The target is a nuclease from Alphaproteobacteria: MLYEVANFWNQESKSDDTNLLTCSTLTAVDGDTVKCDGVNMRDMGPGKPFVSGYDTPEIIRPKCQQELELGRAAKARMQELLNQPGVKVFDSGQRDRYKRPLVWVVLPSGKRAGSVLLSEGLAQKWFKGYRANWCD

The starting binder is a nanobody, numbered sequentially along its chain: EVQLVESGGGLVQPGGSLRLSCVGSGRTFRIALMGWYRQAPGQEPEFLARIFNSGKLQYADSVKGRFTISRDLAKSTVYLQMDYLKPEDTAVYYCNAFLDSRSGAAWGQGTQVTVSS

Backbone model:
């Protein structure tokens, strides 16, 4: 993972050879889903397709008011991160069951957007068998 | 439209205390999700504490028991009381506000806290 991530940075200018997507528009749907030119994409942050990632609180069907507030905050923060010049979106080549591309959103700093949300308490690491609790 | 100004940072000895203040917009202040973050050089911002619109509180495990967030709605101010400070708490401390999904975030300019002998 770390070696592949490093190679990703070193190849940032080669869109055809590096799975770099060109997004004329790039917006946050929520804290872990972005829309590139009308296409919803699932951001994996520090994770790998089907193995790990991160989750943000639900906005549509939250279990409590705090989950809704955090979910809206996570969306707002993702949008703020996406507004930076030089944000890159890398396509893993994998799709989820809804056919959404699984991607890595990379900030101009080189950090992954999902990792920033994790450090800011707006997301929790996802792994099989664990369910985040945003209430209490 | 929400503007935030932090104050109260400074140099303090290990074991000491500081109280940070964050003054914001008056009439819309009570509906915002307010929080404190910090950033040390070369590190990502770290969440510390937040107050939900309802008044419920949340703390990061790293500061629970040492830091206390509070607010005074009449003064449009959020506070961070920091006790038992350690050299590891040295950072720039930021206050932020989230109003709703369309308004985005407001951040203050930051206030430096240095914990050193």
């Amino acid at each position: 993972m770390l070696y592949e991530v490093a190679n990703f940075w070193n190849q940032e200018s080669k869109s055809d050879d590096t799975n770099l997507l060109t997004c004329s528009t790039l917006t946050a749907v929520d804290g872990d889903t972005v829309k590139c030119d009308g296409v919803n994409m699932r951001d994996m942050g520090p994770g790998k397709p089907f193995v790990s990632g991160y989750d943000t609180p639900e906005i549509i069907r939250p279990k409590c008011q705090q989950e809704l507030e955090l979910g809206r905050a996570a969306k707002a923060r993702m949008q703020e991160l996406l507004n930076q010049p030089g944000v890159k979106v890398f396509d893993s080549g994998q799709r989820d069951r809804y056919k959404r591309p699984l991607v890595w959103v990379v900030l101009p700093s080189g950090k992954r957007a999902g990792s920033v949300l994790l450090s800011e308490g707006l997301a929790q690491k996802w792994f099989k068998g664990y369910r985040a609790n945003w209430c209490d | 439209e929400v503007q935030l100004v932090e104050s109260g940072g400074g140099l303090v000895q290990p074991g000491g205390s500081l109280r940070l203040s964050c003054v914001g917009s008056g009439r819309t202040f009570r509906i915002a999700l307010m929080g404190w973050y910090r950033q040390a050089p070369g590190q990502e911002p770290e969440f510390l504490a937040r107050i939900f619109n309802s008044g419920k509180l949340q703390y990061a495990d790293s500061v629970k028991g040492r830091f206390t967030i509070s607010r005074d709605l009449a003064k449009s101010t959020v506070y961070l009381q920091m006790d038992y400070l350690k050299p590891e708490d040295t950072a720039v401390y930021y206050c932020n506000a989230f109003l709703d999904s369309r308004s985005g975030a407001a951040w203050g300019q930051g206030t430096q806290v240095t914990v050193s002998s």

The structures and the changes in binding described here all come from a model's predictions, not from measurements.

## Trial 1: Phe52Tyr

Phe52Tyr, in the nanobody's CDR2, lowered predicted affinity, and the starting design remained the parent. The phenylalanine had rested against Gln66, Glu69 and Leu70 on a target helix. Tyrosine adds only a hydroxyl, which may be hard to accommodate there, but the variant could not be placed reliably enough to tell.

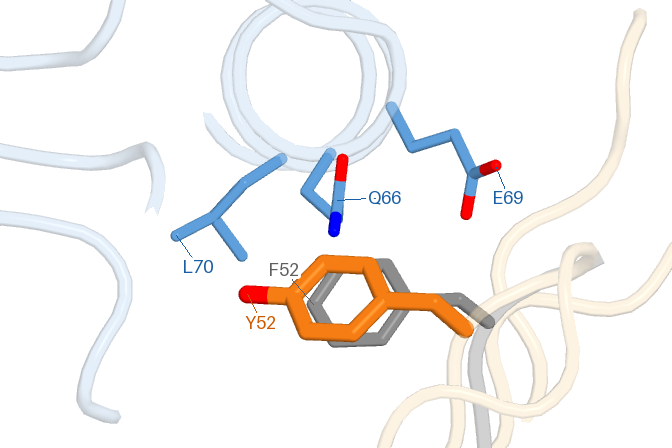
Phe52Tyr beside target Gln66, Glu69 and Leu70, with the old side chain in gray, the new one in orange and target residues in blue. The close-ups each come from a single predicted structure, whose polar contacts are dashed; a bond that most other predictions lack is treated as absent in the text.

## Trial 2: Phe98Tyr

In CDR3, Phe98Tyr left predicted affinity about the same and was not kept. Phenylalanine had covered target Ala73, Ala76 and Arg77. Tyrosine stayed on Ala73, exchanged the others for Leu122 and hydrogen-bonded to Glu120, while binder Tyr37 gained a hydrogen bond to the Glu120 backbone. The gains and losses apparently balanced.

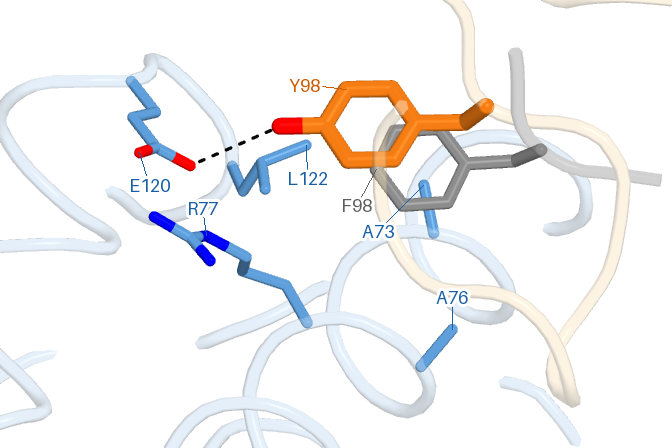
Phe98Tyr with target Ala73, Ala76, Arg77, Glu120 and Leu122.

## Trial 3: Phe98Ala

Phe98Ala was expected to be a weaker binder than the parent. Alanine still touched target Ala73 but no longer reached Ala76 or Arg77. Small side chains leave the face of a helix exposed, and a methyl group probably covered too little of it.

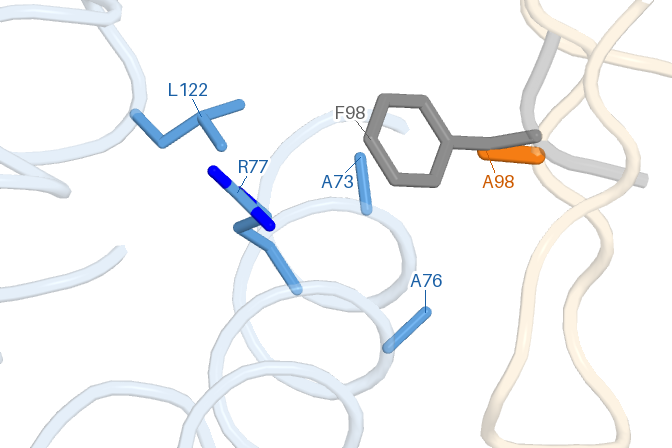
Phe98Ala with target Ala73, Ala76, Arg77 and Leu122.

## Trial 4: Asn53Ser

With Asn53Ser in CDR2, the modelled interaction got stronger, and this variant became the parent. Asparagine had bonded to target Glu69 only through its backbone. Serine kept that hydrogen bond and added one from its side chain. A short hydroxyl-bearing residue is a good partner for a nearby carboxylate, which plausibly explains the gain.

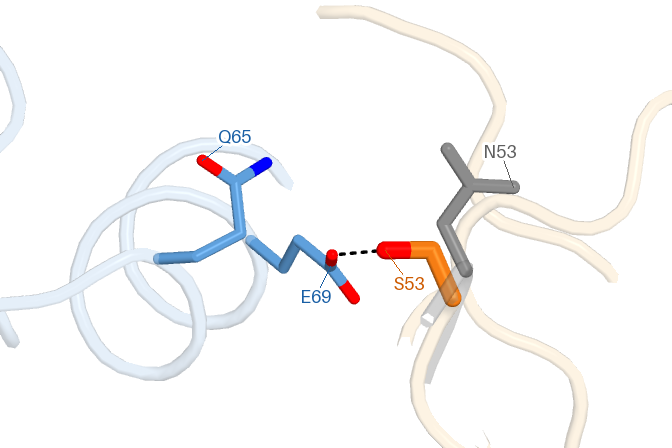
Asn53Ser with target Gln65 and Glu69.

## Trial 5: Leu33Ser

Predicted affinity fell sharply with Leu33Ser in CDR1. In the parent, this leucine lay against target Leu70, a hydrophobic pairing that a small polar residue would struggle to replace. The variant had no dependable binding orientation, so the loss of that packing is an inferred explanation.

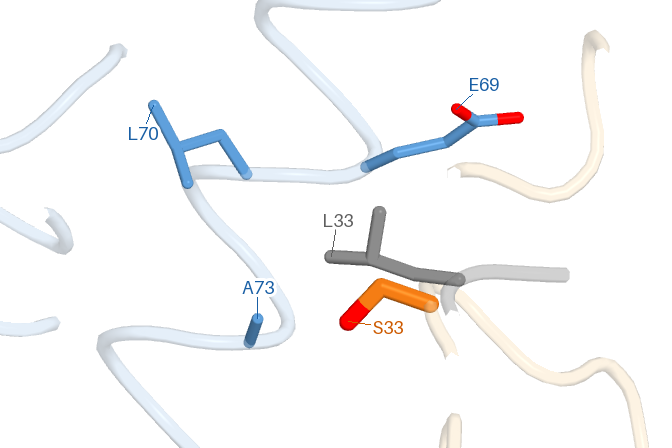
Leu33Ser with target Glu69, Leu70 and Ala73.

## Trial 6: Leu33Phe

Leu33Phe was expected to enhance affinity and was carried forward alongside Ser53. Where leucine had touched only target Leu70, the ring spanned Glu69, Leu70 and Ala73, about a turn of helix. Broader hydrophobic coverage is the likely benefit.

Other binder residues adjusted too. Ala32 met Glu69, Phe98 reached Arg72, and Tyr37 hydrogen-bonded to the Glu120 backbone. Phe52 lost touch with Glu69, and Ser53 gave up its hydrogen bonds to it, so the design advanced while shedding the very bond gained in trial 4.

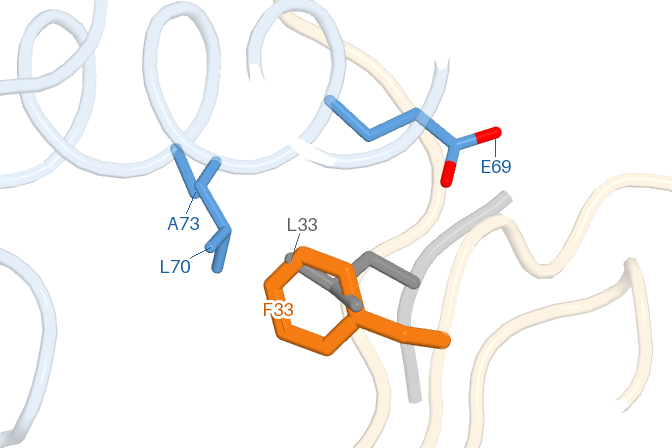
Leu33Phe with target Glu69, Leu70 and Ala73.

## Trial 7: Phe98Gly

Phe98Gly made the modelled interaction much weaker. The parent's ring now lay over target Arg72 and Ala73, and without it no convincing complex emerged. Glycine removes the whole side chain and makes the backbone more flexible, and either could have contributed.

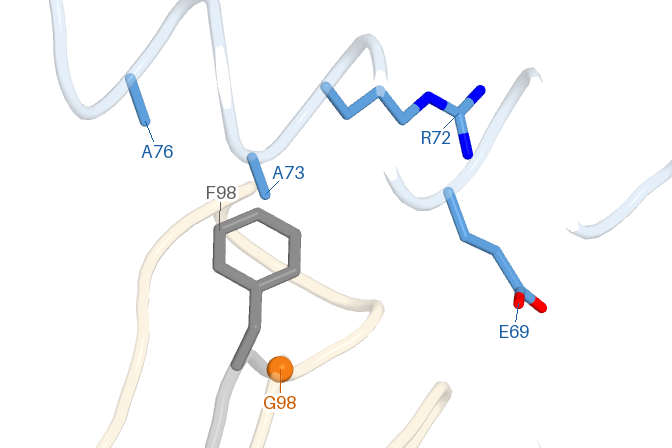
Phe98Gly with target Glu69, Arg72, Ala73 and Ala76.

## Trial 8: Ala32Gly

Ala32Gly, in CDR1, was expected to reduce affinity. The alanine had sat against target Glu69, which glycine only grazed. Binder Ser53 recovered a hydrogen bond to Glu69, but that did not compensate. The methyl group may supply useful packing, help steady the loop next to Phe33, or both.

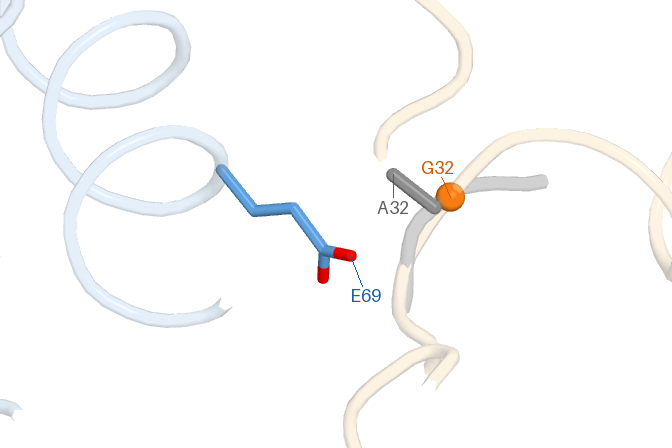
Ala32Gly with target Glu69.

## Trial 9: Phe29Ser

Predicted affinity was essentially unchanged by Phe29Ser, also in CDR1, and the parent was retained. Neither residue made a lasting contact with the target, which probably explains why so drastic a change in size and polarity mattered so little.

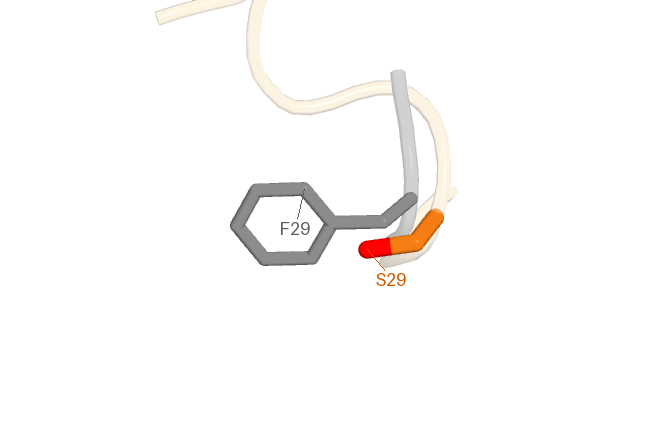
Phe29Ser, with no target residue close enough to be drawn.

## Trial 10: Leu57Ile

Leu57Ile, in CDR2, left the modelled interaction much as it was and was not adopted. Neither side chain engaged the target consistently, so exchanging one hydrophobic isomer for another had little to act on.

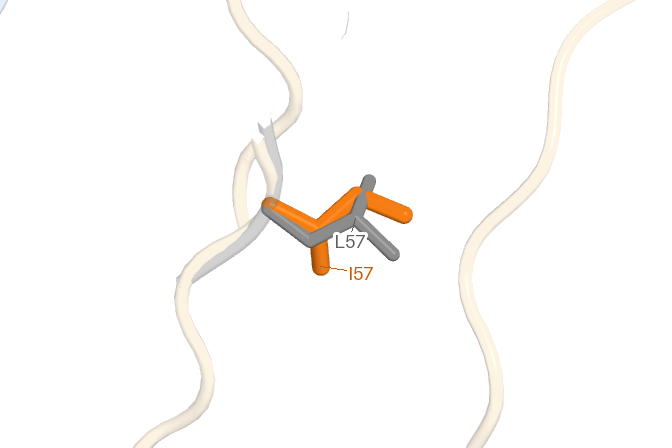
Leu57Ile, with no target residue near enough to show.

## Trial 11: Arg50Ala

Arg50Ala, in CDR2, was expected to be a far weaker binder. The arginine had leaned on target Leu70 while hydrogen-bonding to the backbone of Glu120 and Gly121, bridging two segments of the target. Alanine has neither the reach nor the hydrogen-bond donors for this, which may be why the variant found no reliable placement.

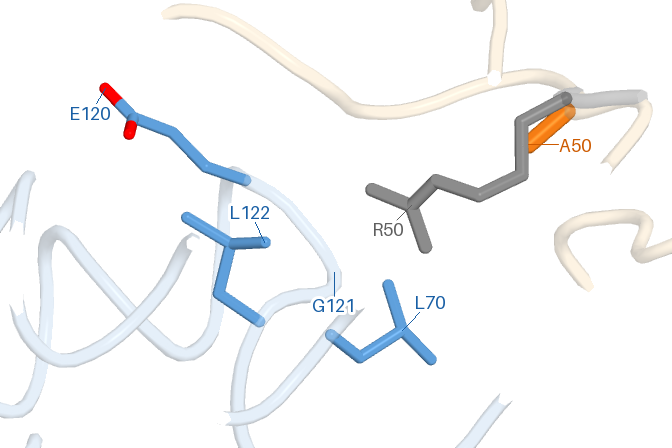
Arg50Ala laid onto the parent's pose, with target Leu70, Glu120, Gly121 and Leu122.

## Trial 12: Phe98Arg

Predicted affinity fell with Phe98Arg. The arginine kept the contact with target Ala73, lost the one with Arg72 and brought its positive charge close to Arg77. Repulsion probably added to the cost of removing the ring from a patch flanked by the target's own arginines.

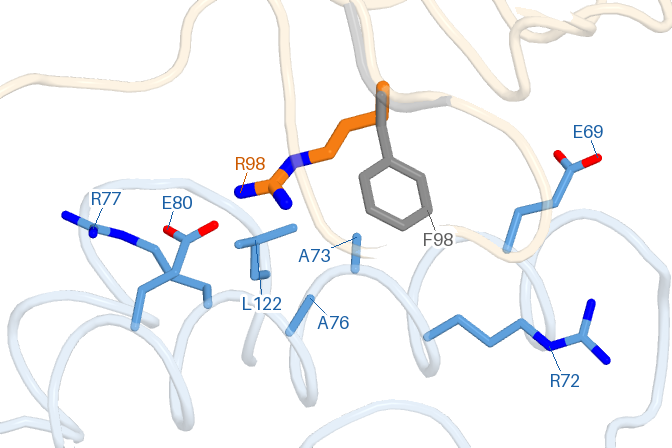
Phe98Arg with target Arg72, Ala73, Arg77 and their neighbours.

## Trial 13: Phe98Tyr

Phe98Tyr, now on the parent carrying Phe33 and Ser53, again made no appreciable difference to predicted affinity and was not kept. Tyrosine held on to target Ala73 but not Arg72, and the hydrogen bond to Glu120 seen in trial 2 was absent. Tolerance in both settings suggests that the ring mattered more than its exact partners.

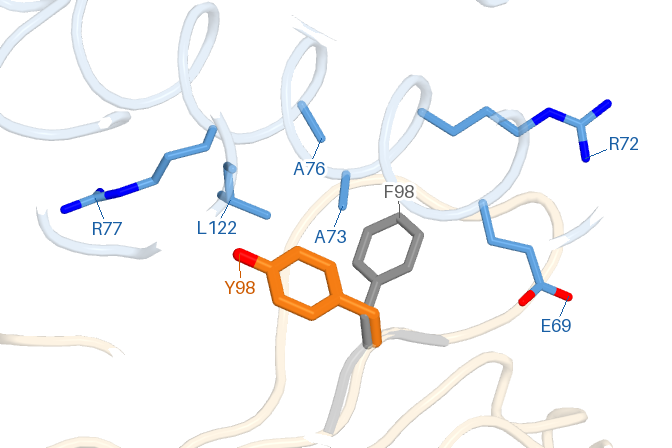
Phe98Tyr with target Arg72, Ala73 and the surrounding residues.

## Trial 14: Arg50Lys

The modelled interaction got much weaker with Arg50Lys. Lysine preserves the charge, but the variant had no trustworthy docked arrangement. Arginine's longer, flat guanidinium group can donate hydrogen bonds across a wider span than lysine's amine, so its geometry against the backbone of target Glu120 and Gly121 seems to have counted for more than charge alone.

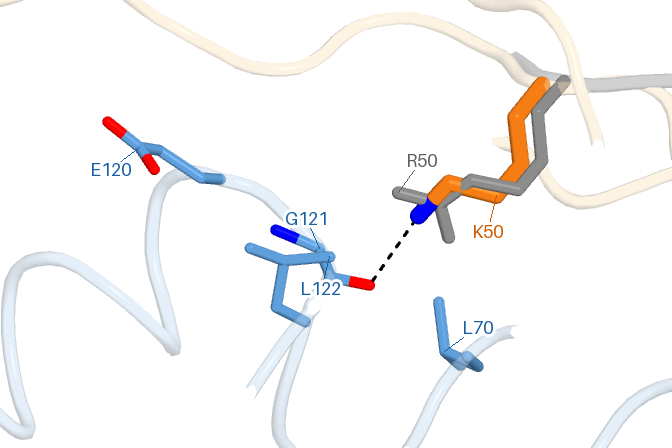
Arg50Lys with target Leu70, Glu120, Gly121 and Leu122.

## Trial 15: Phe98Leu

Phe98Leu was expected to reduce affinity greatly. Leucine touched target Ala73 and lost Arg72, just as the tolerated tyrosine had, so the contacts do not explain the size of the drop. Across the variants at this position, only aromatic residues held up, suggesting a need for a broad, flat surface rather than simply a hydrophobic one.

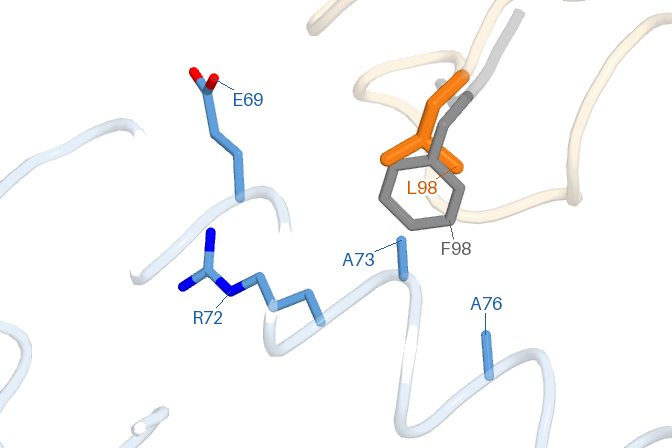
Phe98Leu with target Glu69, Arg72, Ala73 and Ala76.

## Trial 16: Phe52Tyr

Repeated on the current parent, Phe52Tyr once more lowered predicted affinity. This time the complex could be interpreted: phenylalanine had contacted target Gln66 and Leu70, whereas tyrosine kept only Gln66. The hydroxyl may push the ring off the leucine without finding a hydrogen bond in return, which would also fit trial 1.

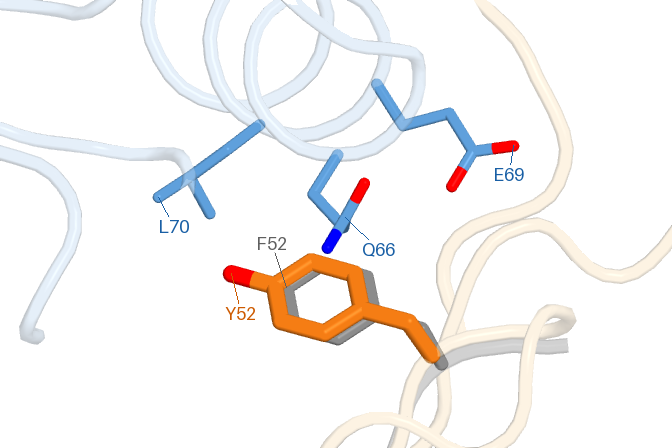
Phe52Tyr with target Gln66, Glu69 and Leu70.

## Trial 17: Arg50Tyr

Arg50Tyr caused a large fall in predicted affinity. Tyrosine kept the contact with target Leu70, added Leu122 and hydrogen-bonded to the Glu120 backbone, but missed Gly121. Elsewhere in the binder, Ala32 came away from Glu69, Phe33 left Ala73 and Tyr37 lost its bond to the Glu120 backbone, although Ser53 regained its hydrogen bonds to Glu69. The rigid ring seems to have imitated arginine only in part while unsettling the rest of the interface.

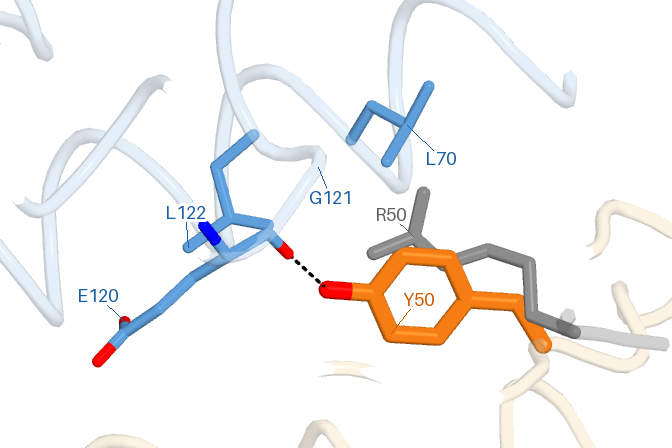
Arg50Tyr with target Leu70, Glu120, Gly121 and Leu122.

## Trial 18: Phe33Ile

Phe33Ile was expected to be a weaker binder than the parent. Isoleucine still met target Glu69 and Leu70 but fell short of Ala73. Binder Phe98 also lost Arg72, while Ser53 picked up a hydrogen bond to Glu69. As with the original leucine, an aliphatic side chain apparently covered this helix less well than the ring.

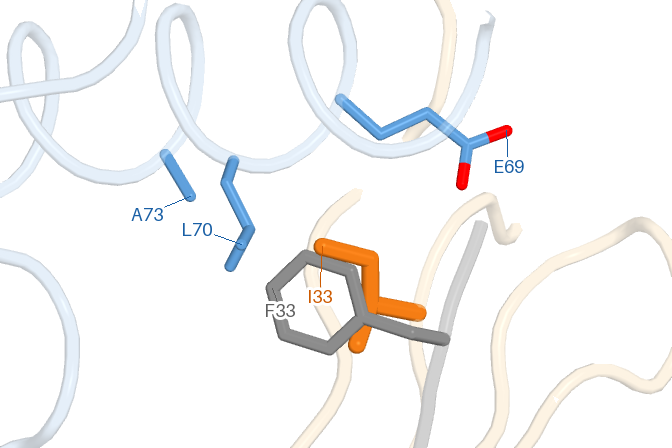
Phe33Ile with target Glu69, Leu70 and Ala73.

## The resulting design

The best design was the one from trial 6, carrying Leu33Phe/Asn53Ser. Its predicted affinity was far above that of the starting nanobody, although its modelled interface was only moderately certain.

Its sequence was: EVQLVESGGGLVQPGGSLRLSCVGSGRTFRIAFMGWYRQAPGQEPEFLARIFSSGKLQYADSVKGRFTISRDLAKSTVYLQMDYLKPEDTAVYYCNAFLDSRSGAAWGQGTQVTVSS

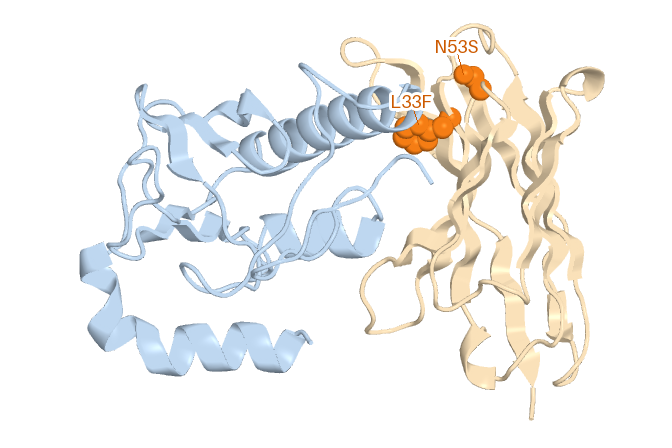
The whole final complex, with the target in pale blue, the binder in pale orange and the side chains changed by Leu33Phe/Asn53Ser as orange spheres.

## What this target wants from a binder

The predictions favor aromatic rings along the target helix from Gln66 to Ala73. Binder position 33 did best with phenylalanine, spanning Glu69, Leu70 and Ala73. Position 52 preferred phenylalanine to tyrosine against Gln66 and Leu70, while position 98 accepted either ring over Ala73. Alanine at 32, beside Glu69, was better than glycine.

They also strongly favor arginine at binder position 50, linking target Leu70 to the backbone of Glu120 and Gly121; alanine, lysine and tyrosine were all poor substitutes. Framework residues completed the modelled interface, with Tyr37, Pro45 and Phe47 along target Ser119 to Gly121 and Glu44 against Lys111, but none was varied, so their preferences remain untested.

Serine at binder position 53 helped when introduced, though it had no steady target contact in the final design, and the changes at 29 and 57 made little difference. The predictions argue against shrinking the side chains that cover the helix, replacing their rings with aliphatic groups, placing positive charge near target Arg77, or trading packing for a hydrogen bond to Glu69.